The target is pyridoxamine 5'-phosphate oxidase from Actinomycetota, possibly a single domain of it.

Target sequence: MARWSEFAEVEPRLAQVVHQLLYQYGPGLAYLATVRPDGGPRVHPVSPVINNGGLYCFIIDSPKRGDLERDGRYALHAFPPENSDDEAYLSGRAARVTNSLVITRLASEMRAEPRVDWRLYEFSVEVAMAVRRGSAPTSAESDDPRARRVWRERGIPVRG

Starting binder sequence: MSEEEIREEVREAMEEVAEELAENDDGSPKETFKIIRKALKKIRKEFDEEDAEKIEQIFAFGF

Every structure and binding effect described here is computed rather than measured.

How does the mutant R7S/E56D compare with the starting design? It is predicted to perform far worse. In the starting binder, R7 on the first helix forms a salt bridge with target E113 and a hydrogen bond to the backbone of target R111, while E56 on the third helix rests against target P27. Both substitutions shorten the side chain, but the mutant has no reliable pose to show which matters.

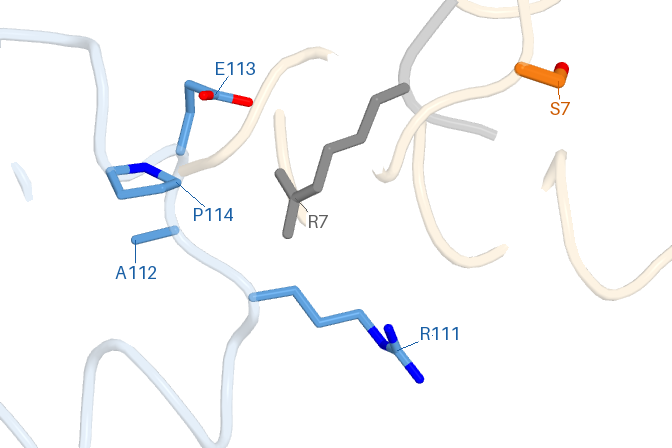
R7S overlaid on the earlier pose, with the old side chain in gray, the new one in orange and target R111, A112, E113 and P114 in blue. Each close-up shows one of several predicted models, with close polar atoms joined by dashes; the text follows the consensus of the predictions, so the two can differ.

In what direction, if any, does R37L move binding? Upward, by prediction. On the binder's second helix, R37 lies against target Y25 and E82 and forms a salt bridge with the latter. Leucine gives up the bridge but touches both residues, suggesting that a compact nonpolar group beside the tyrosine ring is worth more than the charge. R37L becomes the best design so far.

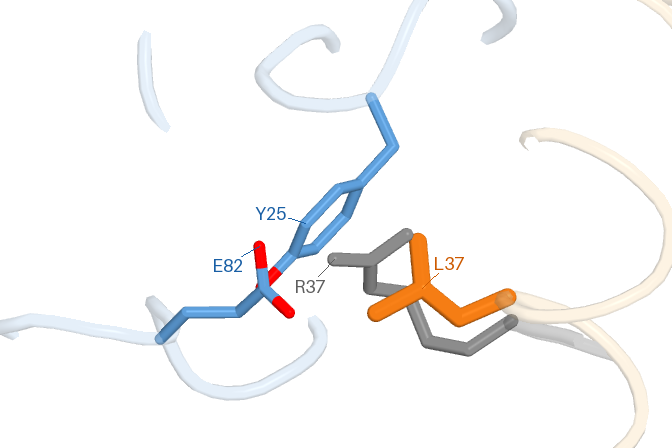
R37L beside target Y25 and E82.

Does F33Q/K45A enhance binding? Yes, the prediction improves, and both second-helix substitutions are kept. Binder F33 packs against target Y25, F79 and P80. Glutamine stays against F79 and adds hydrogen bonds to target Y31 and the P80 backbone, while binder L37 loses touch with target E82. Binder position 45 has no lasting contact before or after. The amide's new bonds are a plausible cause, though neither substitution is tested alone.

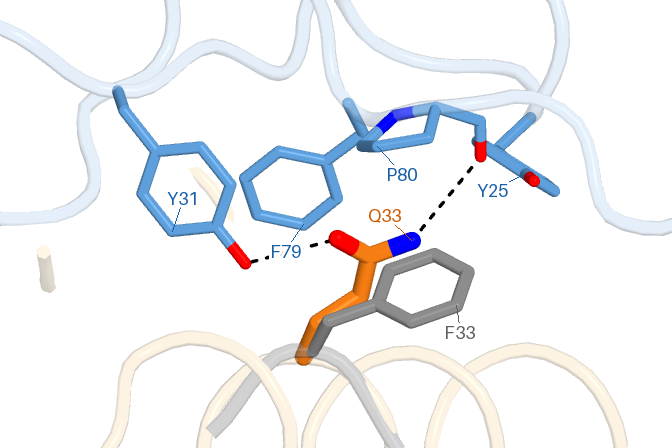
F33Q among target Y25, Y31, F79 and P80.

True or false: R7K/Q57N/F63W strengthens binding. False; predicted binding gets much weaker. Lysine keeps the charge of binder R7 but offers fewer hydrogen-bond donors. Asparagine shortens Q57, which lies against target M110 from the third helix. Tryptophan enlarges the terminal F63, which touches target P45 and bonds through its backbone to target K64. With no dependable pose, the cause remains open.

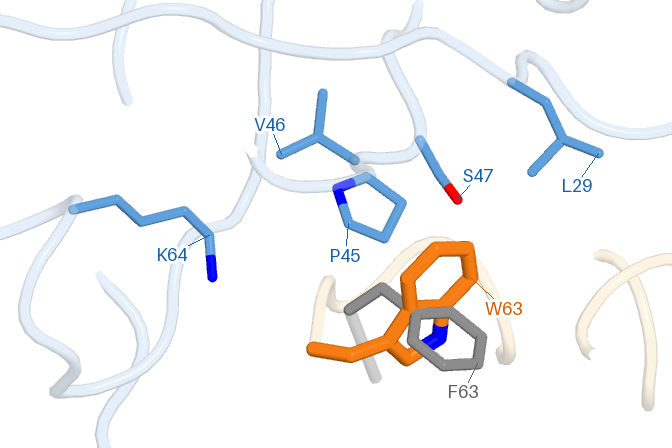
F63W near target L29, P45, V46, S47 and K64.

How does Q33I/R44Y/A60I fare against the best design so far? It probably falls far short. Isoleucine cannot make the side-chain hydrogen bonds of binder Q33, tyrosine replaces the second-helix arginine that bonds to the backbone of target Y25, and A60I adds bulk where the third helix meets target P27. Lost bonds or crowding could be responsible, but the modelled pose is too uncertain to tell.

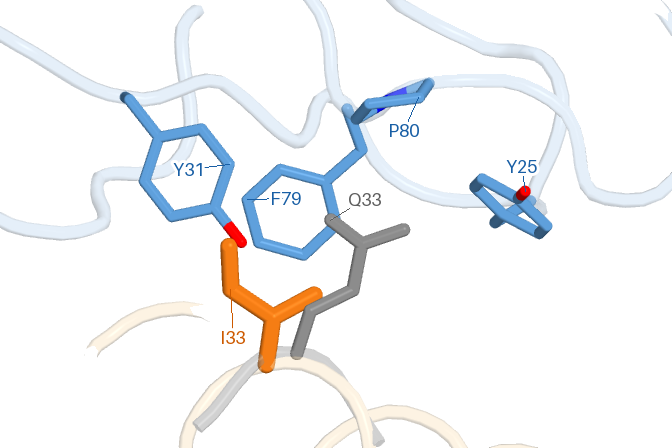
Q33I overlaid on the earlier pose, near target Y25, Y31, F79 and P80.

Which way, if any, does L37Y/K41G/F61W shift binding? Sharply downward in the prediction, with no trustworthy pose. Binder L37 rests on target Y25, K41 forms a salt bridge with target E82, and F61 on the third helix fills a site lined by target S47, V49, F58, M110 and A112. The larger rings may not fit, and glycine both removes the charge and tends to loosen a helix.

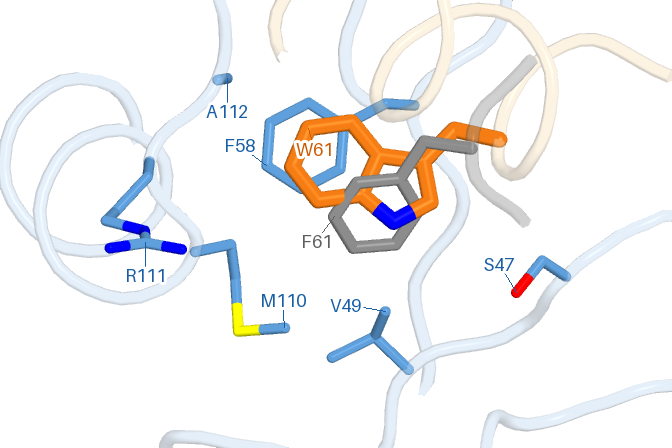
F61W among target S47, V49, F58, M110, R111 and A112.

Does I36Y/E56S/I58V improve binding? No, it is expected to reduce binding greatly. On the second helix, binder I36 packs against target P45 and F79, whereas tyrosine finds no stable contact. Binder P29 also loses its hold on target Y31, and Q33 its bond to the target P80 backbone. The smaller S56 and V58 still reach target P27 and R111, respectively. This suggests that tyrosine unsettles the helix's seating, although the other substitutions may contribute.

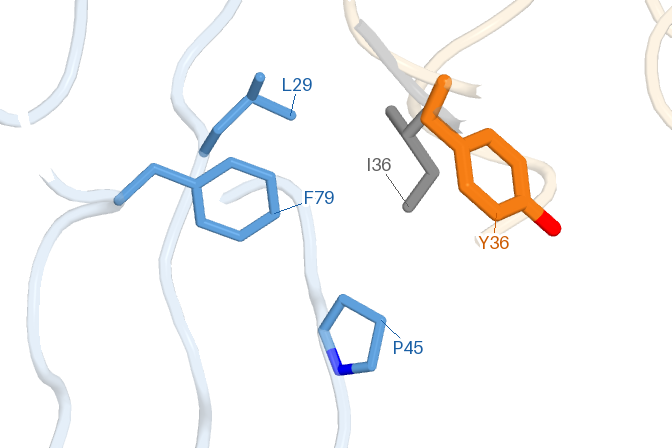
I36Y near target L29, P45 and F79.

True or false: R7A/E56D tightens binding. False; computed binding is far weaker. Alanine loses the binder arginine's bonds to target R111 and E113, only grazing the latter, though binder R11 picks up a salt bridge to E113. D56 touches target G26 as well as P27. Nearby, binder Q57 and F61 gain contact with target R111, while I58 leaves it and A60 leaves P27. The third helix seems to sit differently, but either substitution could explain the decline.

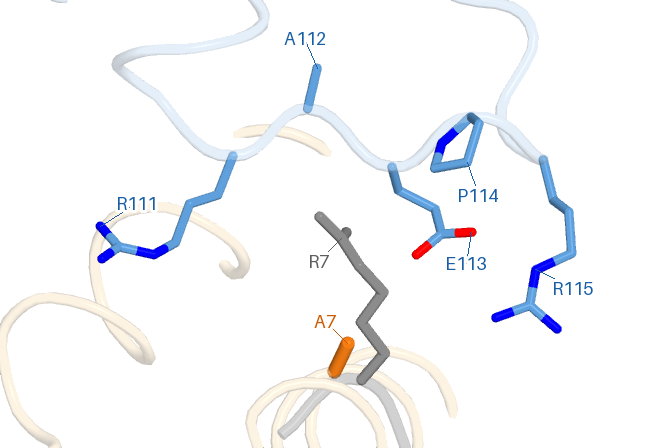
R7A near target R111, A112, E113, P114 and R115.

How does Q33E/Q57V measure up to the best design so far? It is predicted to do much worse. Binder E33 keeps the hydrogen bond to target Y31 and packs against Y31, F79 and P80, but loses the bond to the P80 backbone. That fits the chemistry, since a carboxylate cannot donate to a backbone carbonyl as an amide can. V57 scarcely reaches target M110, and binder I36 loses target F79. The two substitutions' effects cannot be separated.

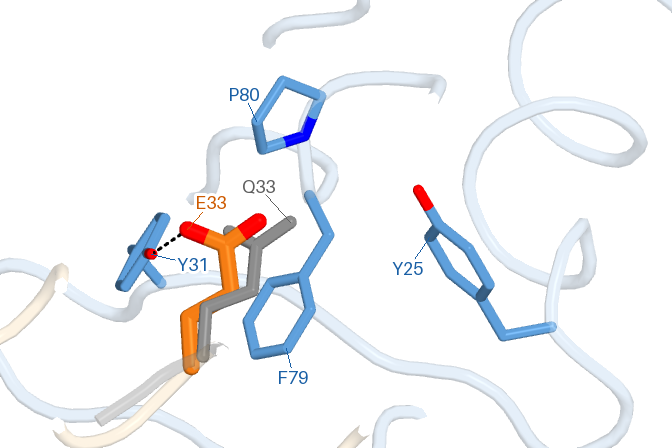
Q33E among target Y25, Y31, F79 and P80.

Where does P29R/Q33M take binding? Far downward, according to the prediction. Binder P29, at the start of the second helix, packs on target Y31 and bonds to it through the backbone. Arginine puts a long, charged chain there, while methionine removes the amide with which Q33 bonds to the same tyrosine. Both may weaken the grip around Y31, but no credible pose is available to check this.

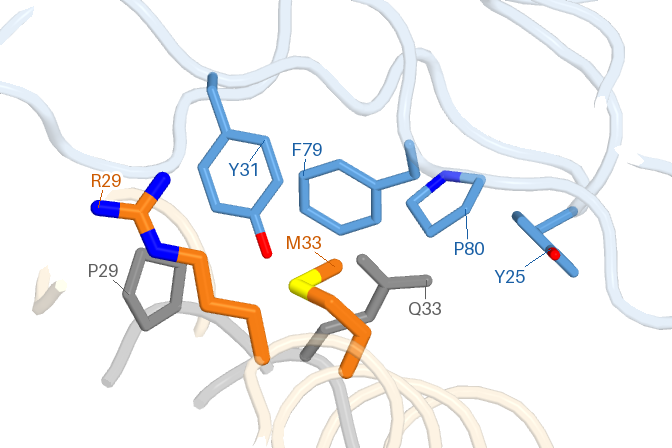
Q33M and P29R near target Y25, Y31, F79 and P80.

Does E4K/K30S/L37A enhance binding? No, predicted binding drops steeply and the pose becomes uncertain. Binder E4 on the first helix only brushes target R115, and K30 on the second has no regular partner. Lysine at position 4 could repel that arginine, and alanine at 37 removes most of the side chain that covers target Y25. Either is a possible explanation.

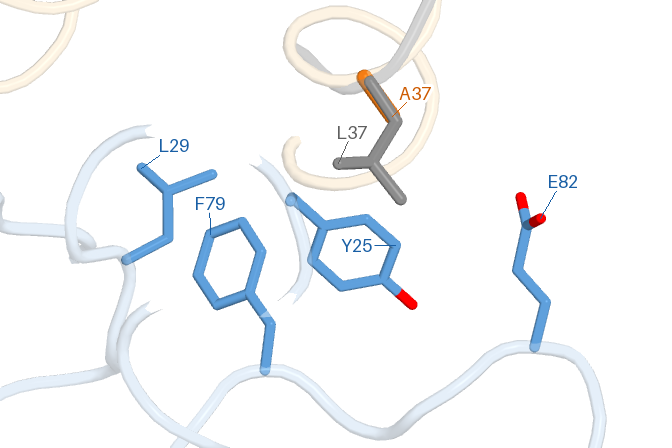
L37A overlaid on the earlier pose, near target Y25, L29, F79 and E82.

True or false: F61L strengthens binding. True, predicted binding improves, and this mutant becomes the best design so far. The binder's leucine keeps phenylalanine's contacts with target F58, M110 and A112 but no longer reaches S47 or V49. Lost contacts do not explain a gain. Perhaps the smaller nonpolar side chain settles more easily into this site, which would also fit the poor result of the tryptophan-containing mutant.

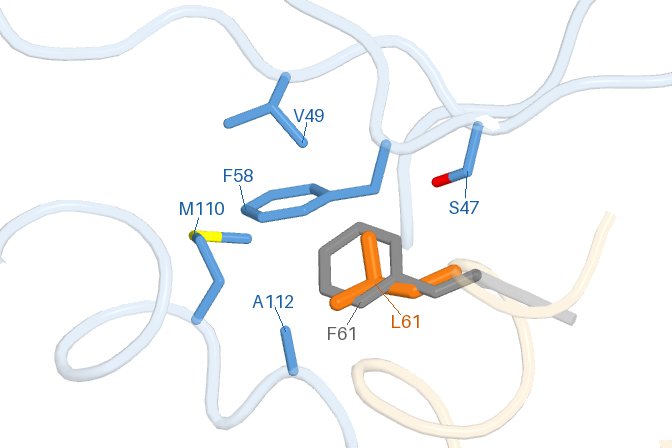
F61L among target S47, V49, F58, M110 and A112.

How does E56D alone compare with the best design so far? It probably underperforms by a wide margin. The binder's aspartate touches target G26 in addition to glutamate's partner P27, and Q57 gains hydrogen bonds to target R111 and the E109 backbone. However, binder Q33 loses its bond to target Y31, and K41 its salt bridge with target E82. The shorter side chain, less favorable in a helix, may shift how the binder sits. E56D could thus account for much of the decline in both earlier mutants that carry it.

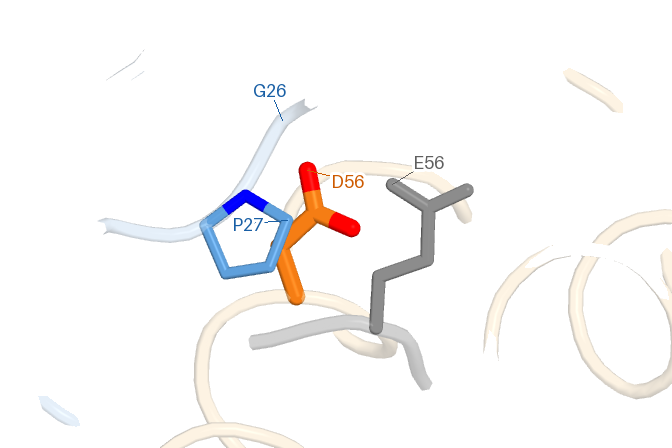
E56D beside target G26 and P27.

In what direction, if any, does I36D/L37F/K54Q move binding? Strongly downward in the model, with no reliable pose. Binder I36 now touches target L29, P45 and F79, a nonpolar setting where aspartate's charge is probably costly. L37F puts a larger ring beside target Y25. K54Q, on the third helix, removes a positive charge next to target R111, which might help in principle, but any benefit is hidden here.

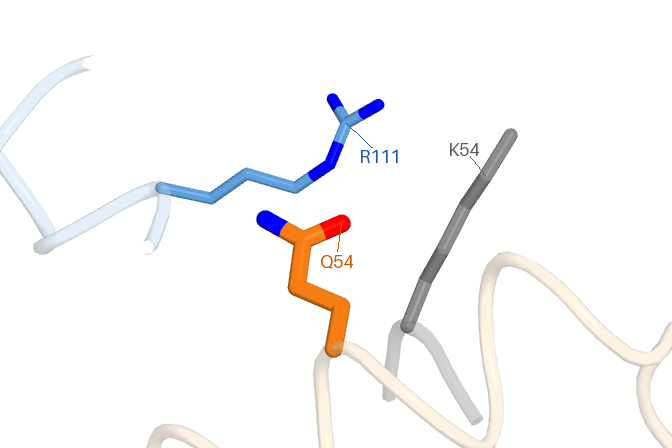
K54Q overlaid on the earlier pose, beside target R111.

Does R7F/T32I/F63L enhance binding? Yes, it is predicted to, and all three substitutions are carried forward. Binder F7 trades arginine's polar bonds for packing against target E113 and P114, while binder R11 takes over the salt bridge to E113. On the second helix, I32 offers target P45 a more nonpolar surface than threonine does. L63 keeps contact with P45, adds target V46 and makes a backbone bond to target K64. Better nonpolar fit may explain the gain, but no single substitution can be credited.

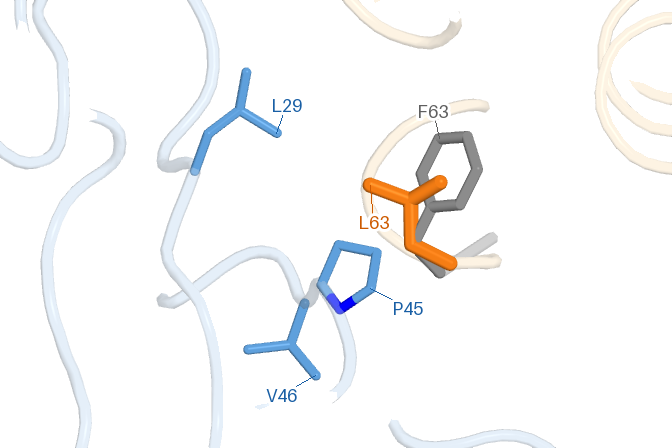
F63L near target L29, P45 and V46.

True or false: P29L/I35V/K54A strengthens binding. False; predicted binding is essentially unchanged, and the substitutions are not kept. The binder's new L29 preserves proline's backbone bond and packing with target Y31 and also reaches target V43. Binder position 35 has no consistent contact either way, and I36 loses touch with target L29. A54 removes the like charge beside target R111, along with most of the packing. Small gains and losses may cancel.

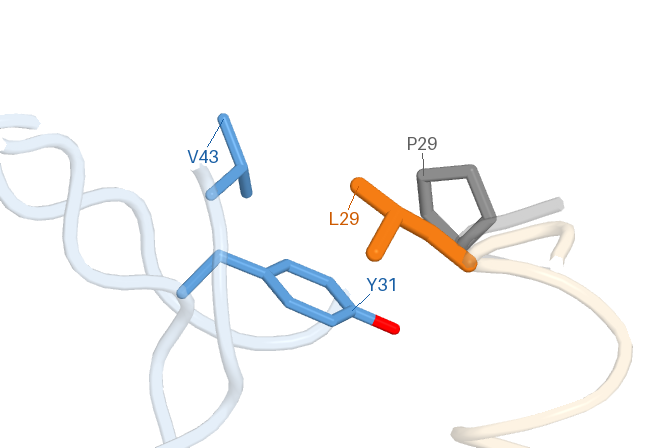
P29L beside target Y31 and V43.

How does L40Y fare against the best design so far? It is expected to do far worse and is set aside. Binder L40 on the second helix packs against target P27, and tyrosine touches both P27 and target L29. Elsewhere, however, binder F7 loses target P114, R11 loses its salt bridge with target E113, and P29 stops packing on target Y31. The larger ring may wedge the binder out of position.

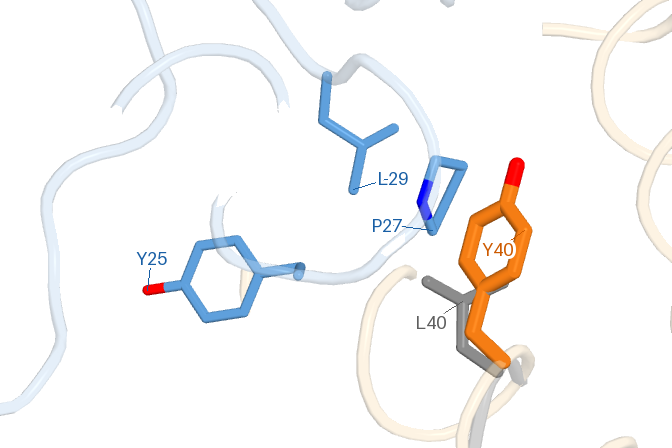
L40Y near target Y25, P27 and L29.

Which design comes out best overall? It is R7F/T32I/F33Q/R37L/K45A/F61L/F63L, which has a confidently modelled interface and is predicted to bind far better than the starting design.

Final binder sequence: MSEEEIFEEVREAMEEVAEELAENDDGSPKEIQKIILKALKKIRAEFDEEDAEKIEQIFALGL

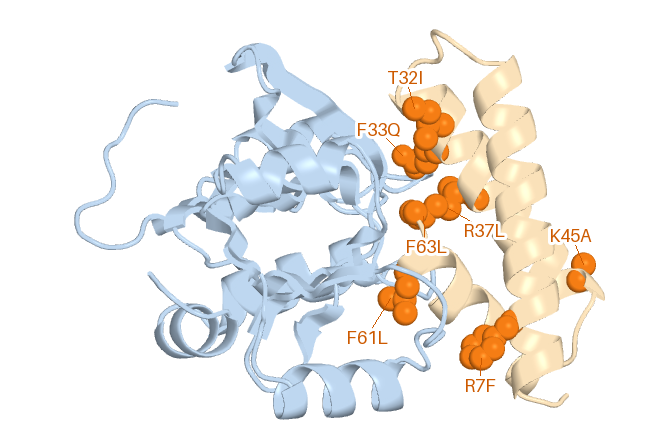
The final complex, with the target in pale blue, the binder in pale orange and the side chains that differ from the start as orange spheres.

What does this target want from a binder? The predictions favor medium-sized aliphatic side chains through the core: binder I32 and I36 against target P45, L37 against Y25, L40 against P27, L61 against F58, M110 and A112, and L63 against P45 and V46. The gains from L37 and L61 are the clearest, since each is tested alone.

Around that core, the favored design uses binder Q33 to bond with target Y31 and the P80 backbone, R44 to bond with the target Y25 backbone, and Q57 to engage target M110. Proline or leucine appears acceptable at binder position 29, beside target Y31. At the edge, binder F7 packs on target E113 and P114, while R11 and E4 pair with target E113 and R115, respectively.

The predictions argue most directly against tyrosine at binder position 40 and aspartate at 56. With less certainty, because the substitutions come in groups, they also disfavor large rings at 36, 37 and 61, a charge at 36, and replacing the amide at 33. They favor side chains that fit while preserving contacts elsewhere over those that simply touch more of the target.